# Mutating a nanobody against a bacterial HPr protein

The binder covered a mostly helical surface of a bacterial HPr family phosphocarrier protein, where hydrophobic side chains lay among acidic and basic ones. All structures and outcomes here were computed, and none was tested experimentally.

Target sequence: MPRARVTIQRGAGLHARPAAEFVKLANRFTASTKVRLNGRQADAKSILGILGLGANGGAEVELEVEGEDAEPALAALRDFLETPTE

Starting nanobody (VHH) sequence: EVQLQASGGGLVQAGGSLRLSCAASGRTFSIYRMAWFRQAPGKEREFVTAIMTVVGLKSYTDSVKGRFTISRDNAKNTVYLEMNSLKPEDTAVYYCATPDPTKAGGRRSPEGYAYWGQGTQVTVSS

Computed backbone of the complex, before any changes:
């Protein structure tokens, strides 16, 4: 079961538009993804869940991915979170 | 298991334009980022631009900003590089590449990419 700790390099974290983009990316895959932060967790495919995490830039989250396409899903989600933005 | 085909190169005079294409086939569902690199004779392969194919986020090396535009057509599994205001120093073989989702690697270094197209030659004459 692929897992990774990821430091969010996007300045806006997972708020508003970055959250919507993250959820859209997660929905590209059949795998399920849990995102954990400070004892809270959310389904990566749930916009309300992701917004509710309150993840800021610089936060460290844990991704746990399960499913047939879990490897490409984890890679894509990690890449998204680690790609710096202006 | 991913095959990439780059095309669209040619000979052009300085100030001219070219449009490159990179078509993907095989396990295309695993593609989340595509990049263009270039290699001039006697030099190392260098990063030019990349696009995160699902969300459309783009990045460019400084020397091409404002002149090159990367875009995608996900229905065709194809990425384009529109090159304008070409300079002789843009002369190189241009390669498209995509990472292996199971391996960590840098986004702007060739070592972060596992699947490569055969290059397409771009020659800019003065």
């Amino acid at each position: 079961m692929p897992r990774a700790r990821v430091t969010i390099q996007r300045g806006a974290g997972l708020h508003a538009r970055p959250a919507a983009e993250f959820v859209k990316l997660a929905n590209r895959f059949t795998a399920s993804t849990k995102v954990r932060l400070n004892g809270r967790q959310a389904d990566a495919k749930s916009i309300l869940g992701i917004l509710g995490l309150g993840a800021n830039g610089g936060a460290e989250v844990e991704l746990e991915v399960e499913g047939e396409d879990a490897e490409p899903a984890l890679a894509a989600l990690r890449d998204f979170l680690e790609t710096p933005t202006e | 298991e991913v095959q990439l085909q780059a095309s669209g190169g040619g000979l052009v005079q300085a100030g001219g334009s070219l449009r490159l294409s990179c078509a993907a086939s095989g396990r295309t569902f695993s593609i989340y980022r595509m990049a263009w690199f270039r290699q001039a004779p006697g030099k190392e392969r260098e990063f030019v631009t990349a696009i995160m194919t699902v969300v459309g986020l783009k990045s460019y090396t400084d020397s091409v900003k404002g002149r090159f535009t990367i875009s995608r057509d996900n229905a065709k599994n194809t990425v384009y590089l529109e090159m304008n205001s070409l300079k002789p120093e843009d002369t190189a073989v241009y390669y498209c590449a995509t990472p292996d989702p199971t391996k960590a690697g840098g986004r702007r270094s060739p070592e972060g990419y596992a699947y490569w197209g055969q290059g397409t030659q771009v020659t800019v004459s003065s």

Residues are numbered sequentially along each chain, without an antibody numbering scheme. Mutations always refer to the binder. A script chose them and applied them to the best design so far, called the reference.

## Round 1: Y32I and R107T

Y32I in CDR1 with R107T in CDR3 sharply weakened predicted binding relative to the starting design. Y32 had rested against target A75, A76 and D79, while R107 had touched D79 and T83 and hydrogen-bonded to the E82 backbone. The variant could not be placed reliably. Losing either the aromatic ring or the long, positive side chain could have been responsible.

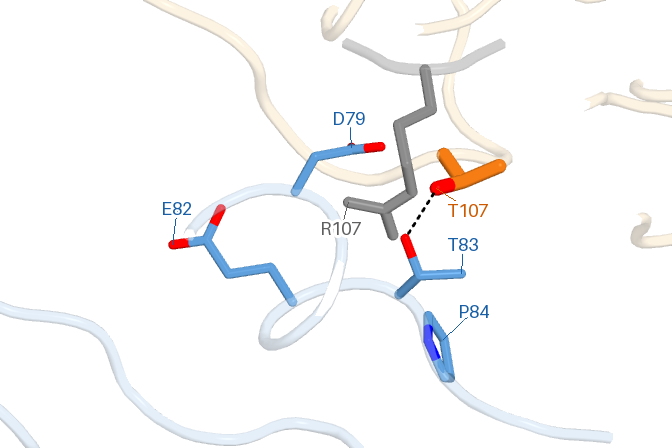
R107T near target D79, E82, T83 and P84, with the old side chain gray, the new one orange and target residues blue. Only one of the repeated predictions is pictured each time, with dashes for its possible hydrogen bonds; a bond that most other predictions lack is treated as absent in the text.

## Round 2: V55M and T102P

With V55M in CDR2 and T102P in CDR3, the binder was expected to bind far less tightly. V55 had contacted target L25, and T102 had contacted E71. No dependable complex emerged. Proline restricts the backbone and removes its amide hydrogen, which may have disturbed CDR3, but the methionine was not tested separately.

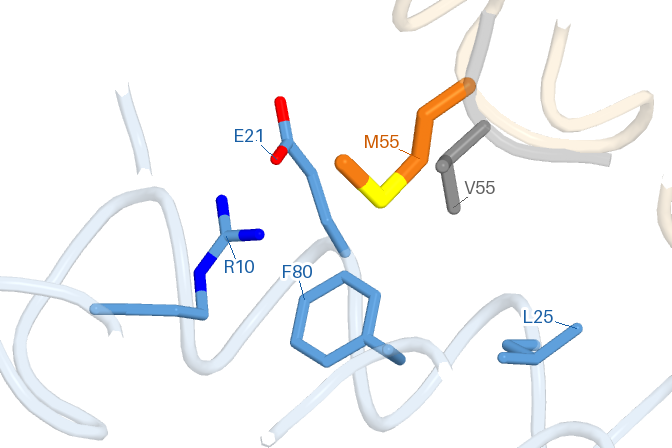
V55M with target R10, E21, L25 and F80.

## Round 3: V55L and K58T

The predicted outcome for V55L and K58T, both in CDR2, was a gain over the reference. Where valine had touched only target L25, leucine also reached E21, K24 and F80. Position 58 made no lasting contact as either residue, and binder R108 gained a salt bridge to target E86. Fuller coverage of the hydrophobic L25/F80 patch was a plausible explanation, though neither mutation was isolated. Both were carried forward.

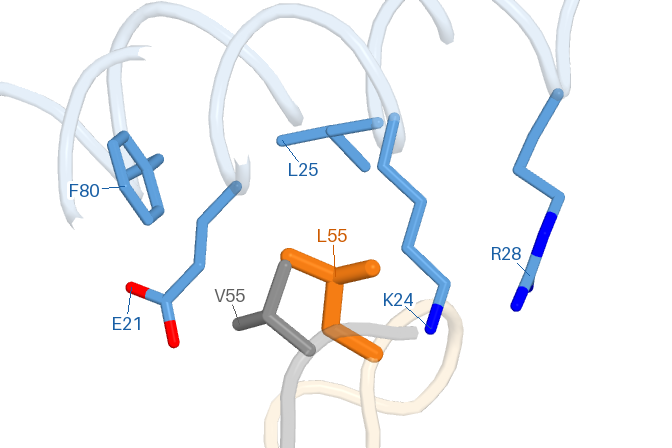
V55L with target E21, K24, L25, R28 and F80.

## Round 4: L55R

The model suggested that L55R left affinity far lower than before. Leucine had nestled against target E21, K24, L25 and F80, whereas the arginine variant had no trustworthy placement. A positive charge probably suited neither the hydrophobic patch nor nearby K24, despite the acidic E21.

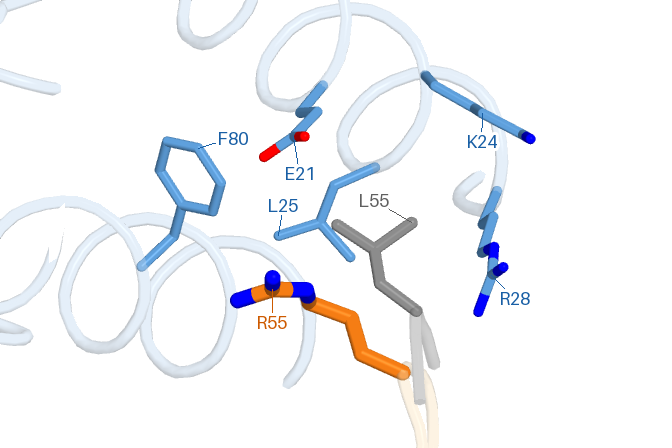
L55R with target E21, K24, L25, R28 and F80.

## Round 5: R33K and L55Y

Predicted binding was severely impaired by R33K in CDR1 with L55Y. R33 had formed a salt bridge with target D79, and L55 had covered the L25/F80 patch. The variant's position on the target was uncertain. Lysine kept the charge but lacked arginine's reach and broad hydrogen-bonding group, while tyrosine may have been too bulky.

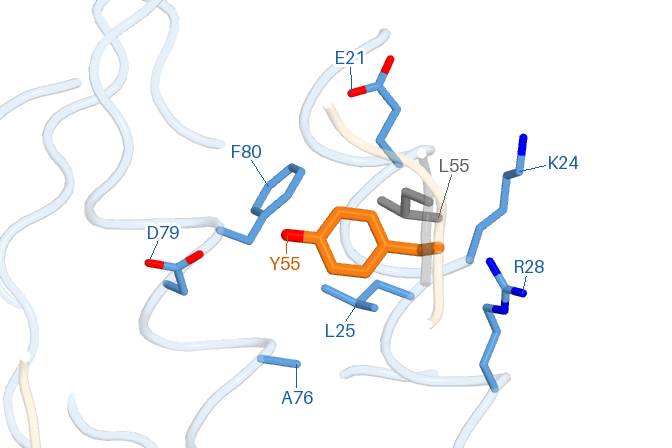
L55Y with target E21, K24, L25, R28, A76, D79 and F80.

## Round 6: Y32H

According to the prediction, Y32H made the binder much worse at holding the target. Histidine touched target A75, A76 and D79 just as tyrosine had, so the contacts did not explain the loss. Its smaller, more polar ring may have been a poor cover for the alanines.

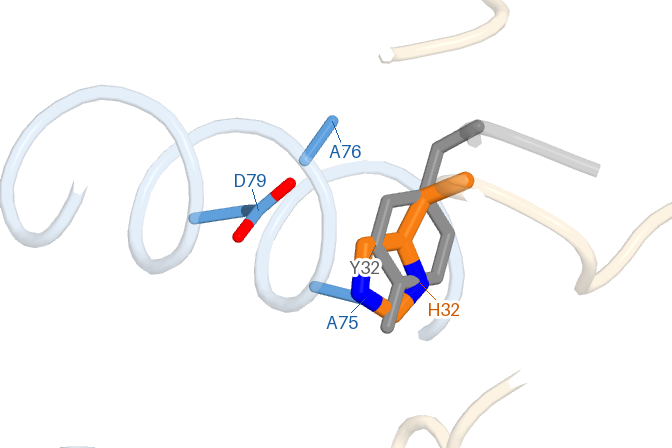
Y32H with target A75, A76 and D79.

## Round 7: Y32F and L57K

Y32F with L57K in CDR2 greatly weakened modelled binding. Phenylalanine kept tyrosine's contacts with target A75, A76 and D79. Position 57 gave up its contact with F80, and the lysine formed a salt bridge with E21 but sat near the like charge of R10. Binder M52 also lost touch with D79. The new bridge may not have repaid the lost packing and added repulsion, although this round could not separate the mutations.

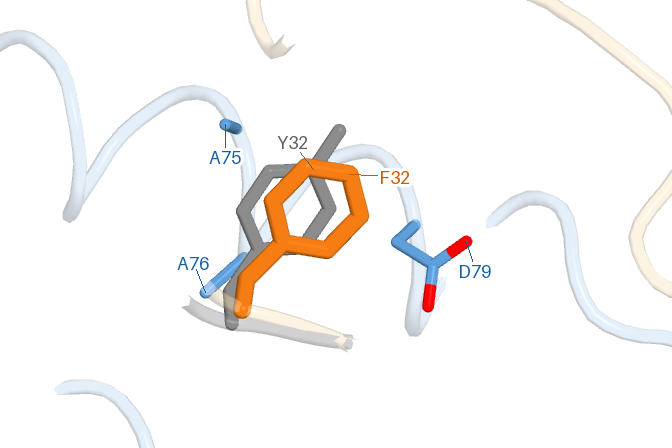
Y32F with target A75, A76 and D79.

## Round 8: L55V and T102F

With L55V and T102F, the binder was expected to hold on far less tightly. L55 had spanned target E21, K24, L25 and F80, and T102 had lain against E71. The model found no convincing arrangement for the variant. Valine's shorter reach or phenylalanine's bulk in CDR3 could each have contributed.

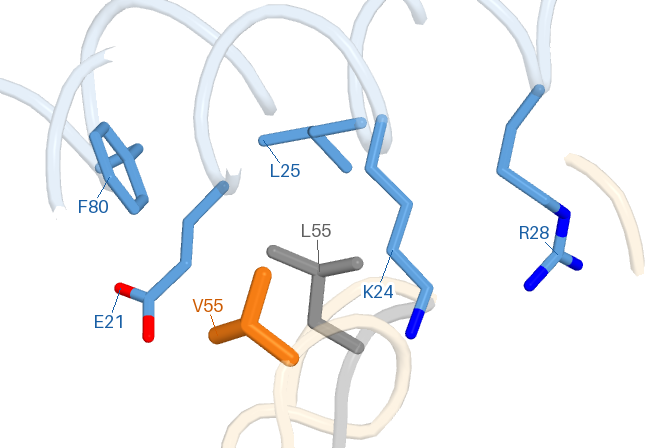
L55V with target E21, K24, L25, R28 and F80.

## Round 9: A104G and P110A

The computed outcome for A104G and P110A, both in CDR3, was a gain. Neither original residue had made lasting contact with the target. G104 now grazed target R78 and E82, while A110 remained out of contact. Such light contact explained little, but both mutations allow more backbone freedom and may have helped the loop settle. The pair entered the reference.

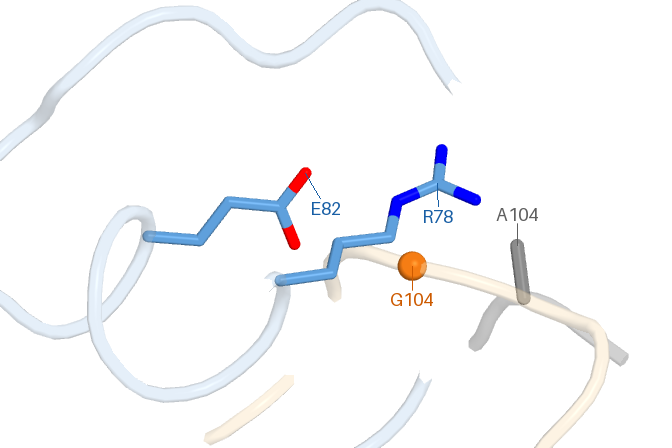
A104G with target R78 and E82.

## Round 10: G105V

The model suggested that G105V in CDR3 lowered affinity. The glycine backbone had hydrogen-bonded to target E82, and valine replaced that bond with simple packing against the same residue. A branched side chain may have prevented the backbone geometry that the bond required.

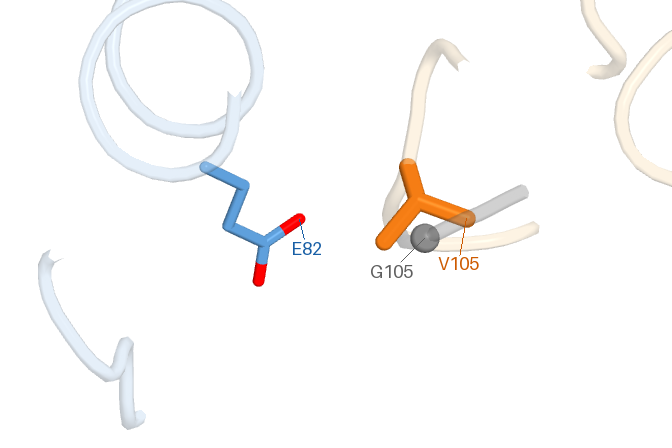
G105V with target E82.

## Round 11: M52K and V54E

Predicted binding of the CDR2 variant carrying M52K and V54E was badly impaired. M52 had leaned on target F80, while V54 had touched L25 and R28 and hydrogen-bonded to R28 through its backbone. No reliable complex was obtained. Although glutamate might have paired with R28, placing charges on this hydrophobic patch was probably too costly.

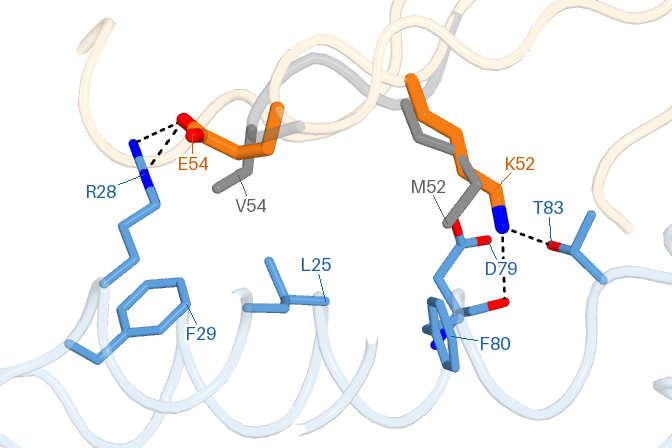
M52K and V54E with target L25, R28, F29, D79, F80 and T83.

## Round 12: Y32F

According to the prediction, Y32F alone made the binder better at holding the target. The ring still met target A75, A76 and D79. The backbones of binder P101 and T102 gained hydrogen bonds to R78, while binder R107 lost a salt bridge to E82. Removing the hydroxyl may have suited the alanine surface and let CDR3 shift. The result also pointed to L57K as the liability in round 7, though the background had since changed. Y32F was carried forward.

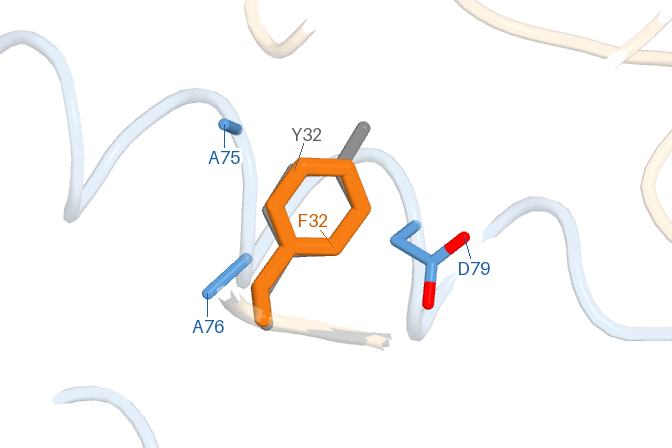
Y32F with target A75, A76 and D79.

## Round 13: F32Y and L55V

The reversions F32Y and L55V strongly weakened predicted binding. Position 32 kept its partners, but position 55 moved from target K24, L25 and R28 to E21 and F80. Backbone hydrogen bonds from binder V54 to R28, and from P101 and T102 to R78, disappeared, while R107 regained its bridge to E82. This variant differed from the round 9 design only by L55V, so the size of the drop suggested that leucine itself mattered.

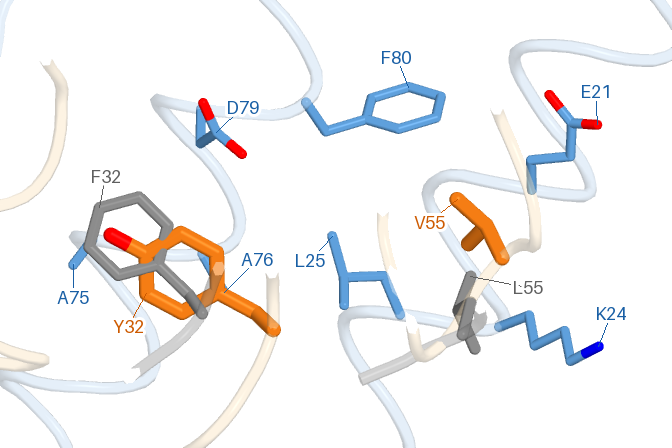
F32Y and L55V with target E21, K24, L25, A75, A76, D79 and F80.

## Round 14: R33P and L55N

With R33P and L55N, much looser binding was expected. R33 had held target D79 by a salt bridge and T83 by a hydrogen bond, and L55 had lain against K24, L25 and R28. The variant could not be positioned with confidence. Proline could supply neither of arginine's bonds, and polar asparagine was probably a poor partner for L25.

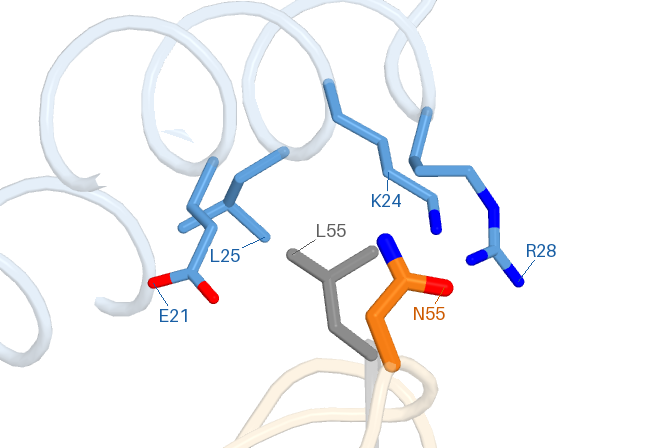
L55N, with the variant laid onto the earlier design's pose, near target E21, K24, L25 and R28.

## Round 15: L55I and G104R

The predicted outcome for L55I with G104R was a heavy loss. Isoleucine kept target L25 and reached F80 but left K24 and R28. Where glycine had only brushed R78 and E82, arginine formed a salt bridge with E82 and pressed against the like-charged R78. Binder T102 gained contact with E71, and R107 bonded to the E82 backbone, but the binder-to-target links R33–T83, L57–F80 and P101–R78 vanished. Altered branching at 55 or repulsion at 104 could have driven the rearrangement.

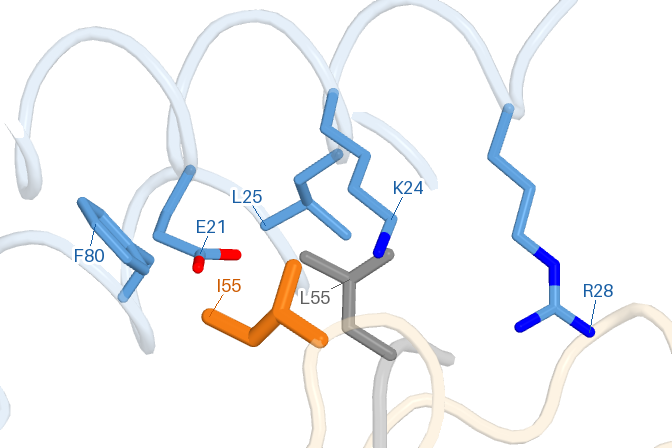
L55I with target E21, K24, L25, R28 and F80.

## Round 16: R33Q and K103R

The model suggested that R33Q with K103R in CDR3 left affinity far lower. R33 had bonded to target D79 and T83, whereas K103 had only skimmed R78. No credible placement emerged. Neutral glutamine could not keep the salt bridge, making it the likelier cause, though it was not isolated.

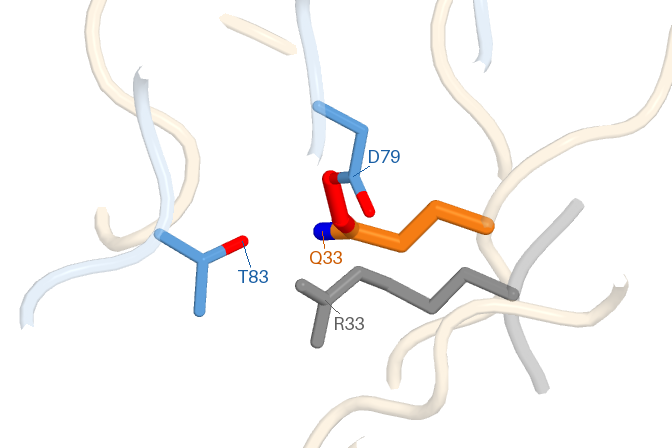
R33Q with target D79 and T83.

## Round 17: F32L

Computed binding was greatly impaired by F32L. Leucine still touched target A75, A76 and D79. Binder R33 and R107 even gained packing against T83, and R108 against P84, so the contacts did not account for the drop. Hydrophobicity alone seemed insufficient here, and a broad, flat ring may have fitted the helix better.

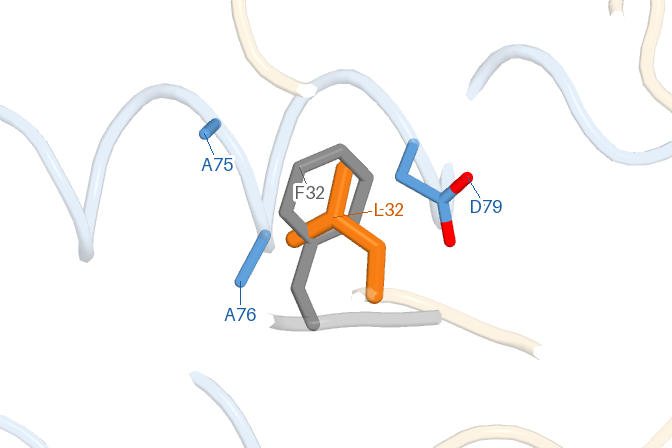
F32L with target A75, A76 and D79.

## Round 18: T102L and R107F

According to the prediction, T102L with R107F made the binder far worse at holding the target. The T102 backbone had hydrogen-bonded to target R78, and R107 had formed a salt bridge with D79. The resulting complex was too uncertain to interpret. Phenylalanine removed the charge facing D79, and leucine may also have disturbed the loop.

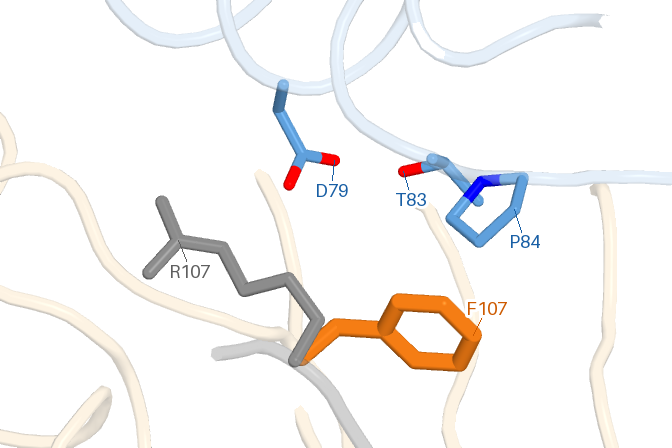
R107F with target D79, T83 and P84.

## What the target wants from a binder

The best design came from round 12 and carried Y32F, V55L, K58T, A104G and P110A. Its interface was confidently modelled, and its predicted binding far exceeded that of the start.

Final sequence: EVQLQASGGGLVQAGGSLRLSCAASGRTFSIFRMAWFRQAPGKEREFVTAIMTVLGLTSYTDSVKGRFTISRDNAKNTVYLEMNSLKPEDTAVYYCATPDPTKGGGRRSAEGYAYWGQGTQVTVSS

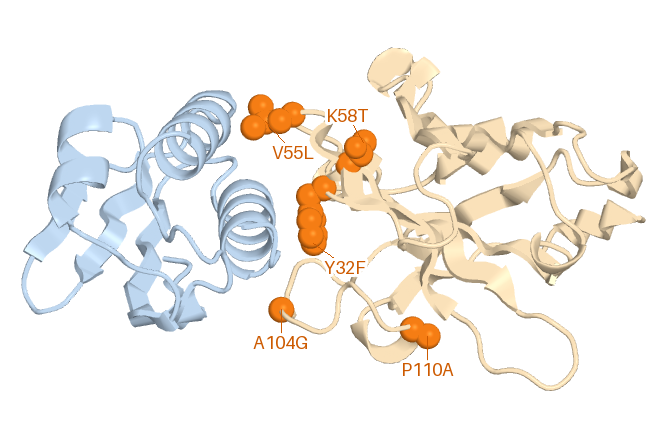
The whole final complex, with the target pale blue, the binder pale orange and side chains that differ from the start as orange spheres.

The predictions favored phenylalanine at binder position 32, over target A75, A76 and D79. Tyrosine did less well, and histidine and leucine much less well. In CDR2, they favored hydrophobic side chains: M52 on target F80, V54 on L25, R28 and F29, L55 on K24, L25 and R28, and L57 on E21 and F80. Leucine fared best among the residues tried at 55.

Target D79 appeared to want positive partners, supplied by binder R33 and R107, with R33 also bonding to T83. Every variant replacing either arginine fared much worse, though each carried a second mutation. Backbone hydrogen bonds completed the interface, from binder V54 to target R28, P101 and T102 to R78, and G105 to E82. Glycine was favored at 105 and, less certainly, at 104.

The predictions argued against charges on the L25/F80 patch, added bulk at the CDR3 glycines, and new salt bridges that bring a positive side chain close to target R10 or R78.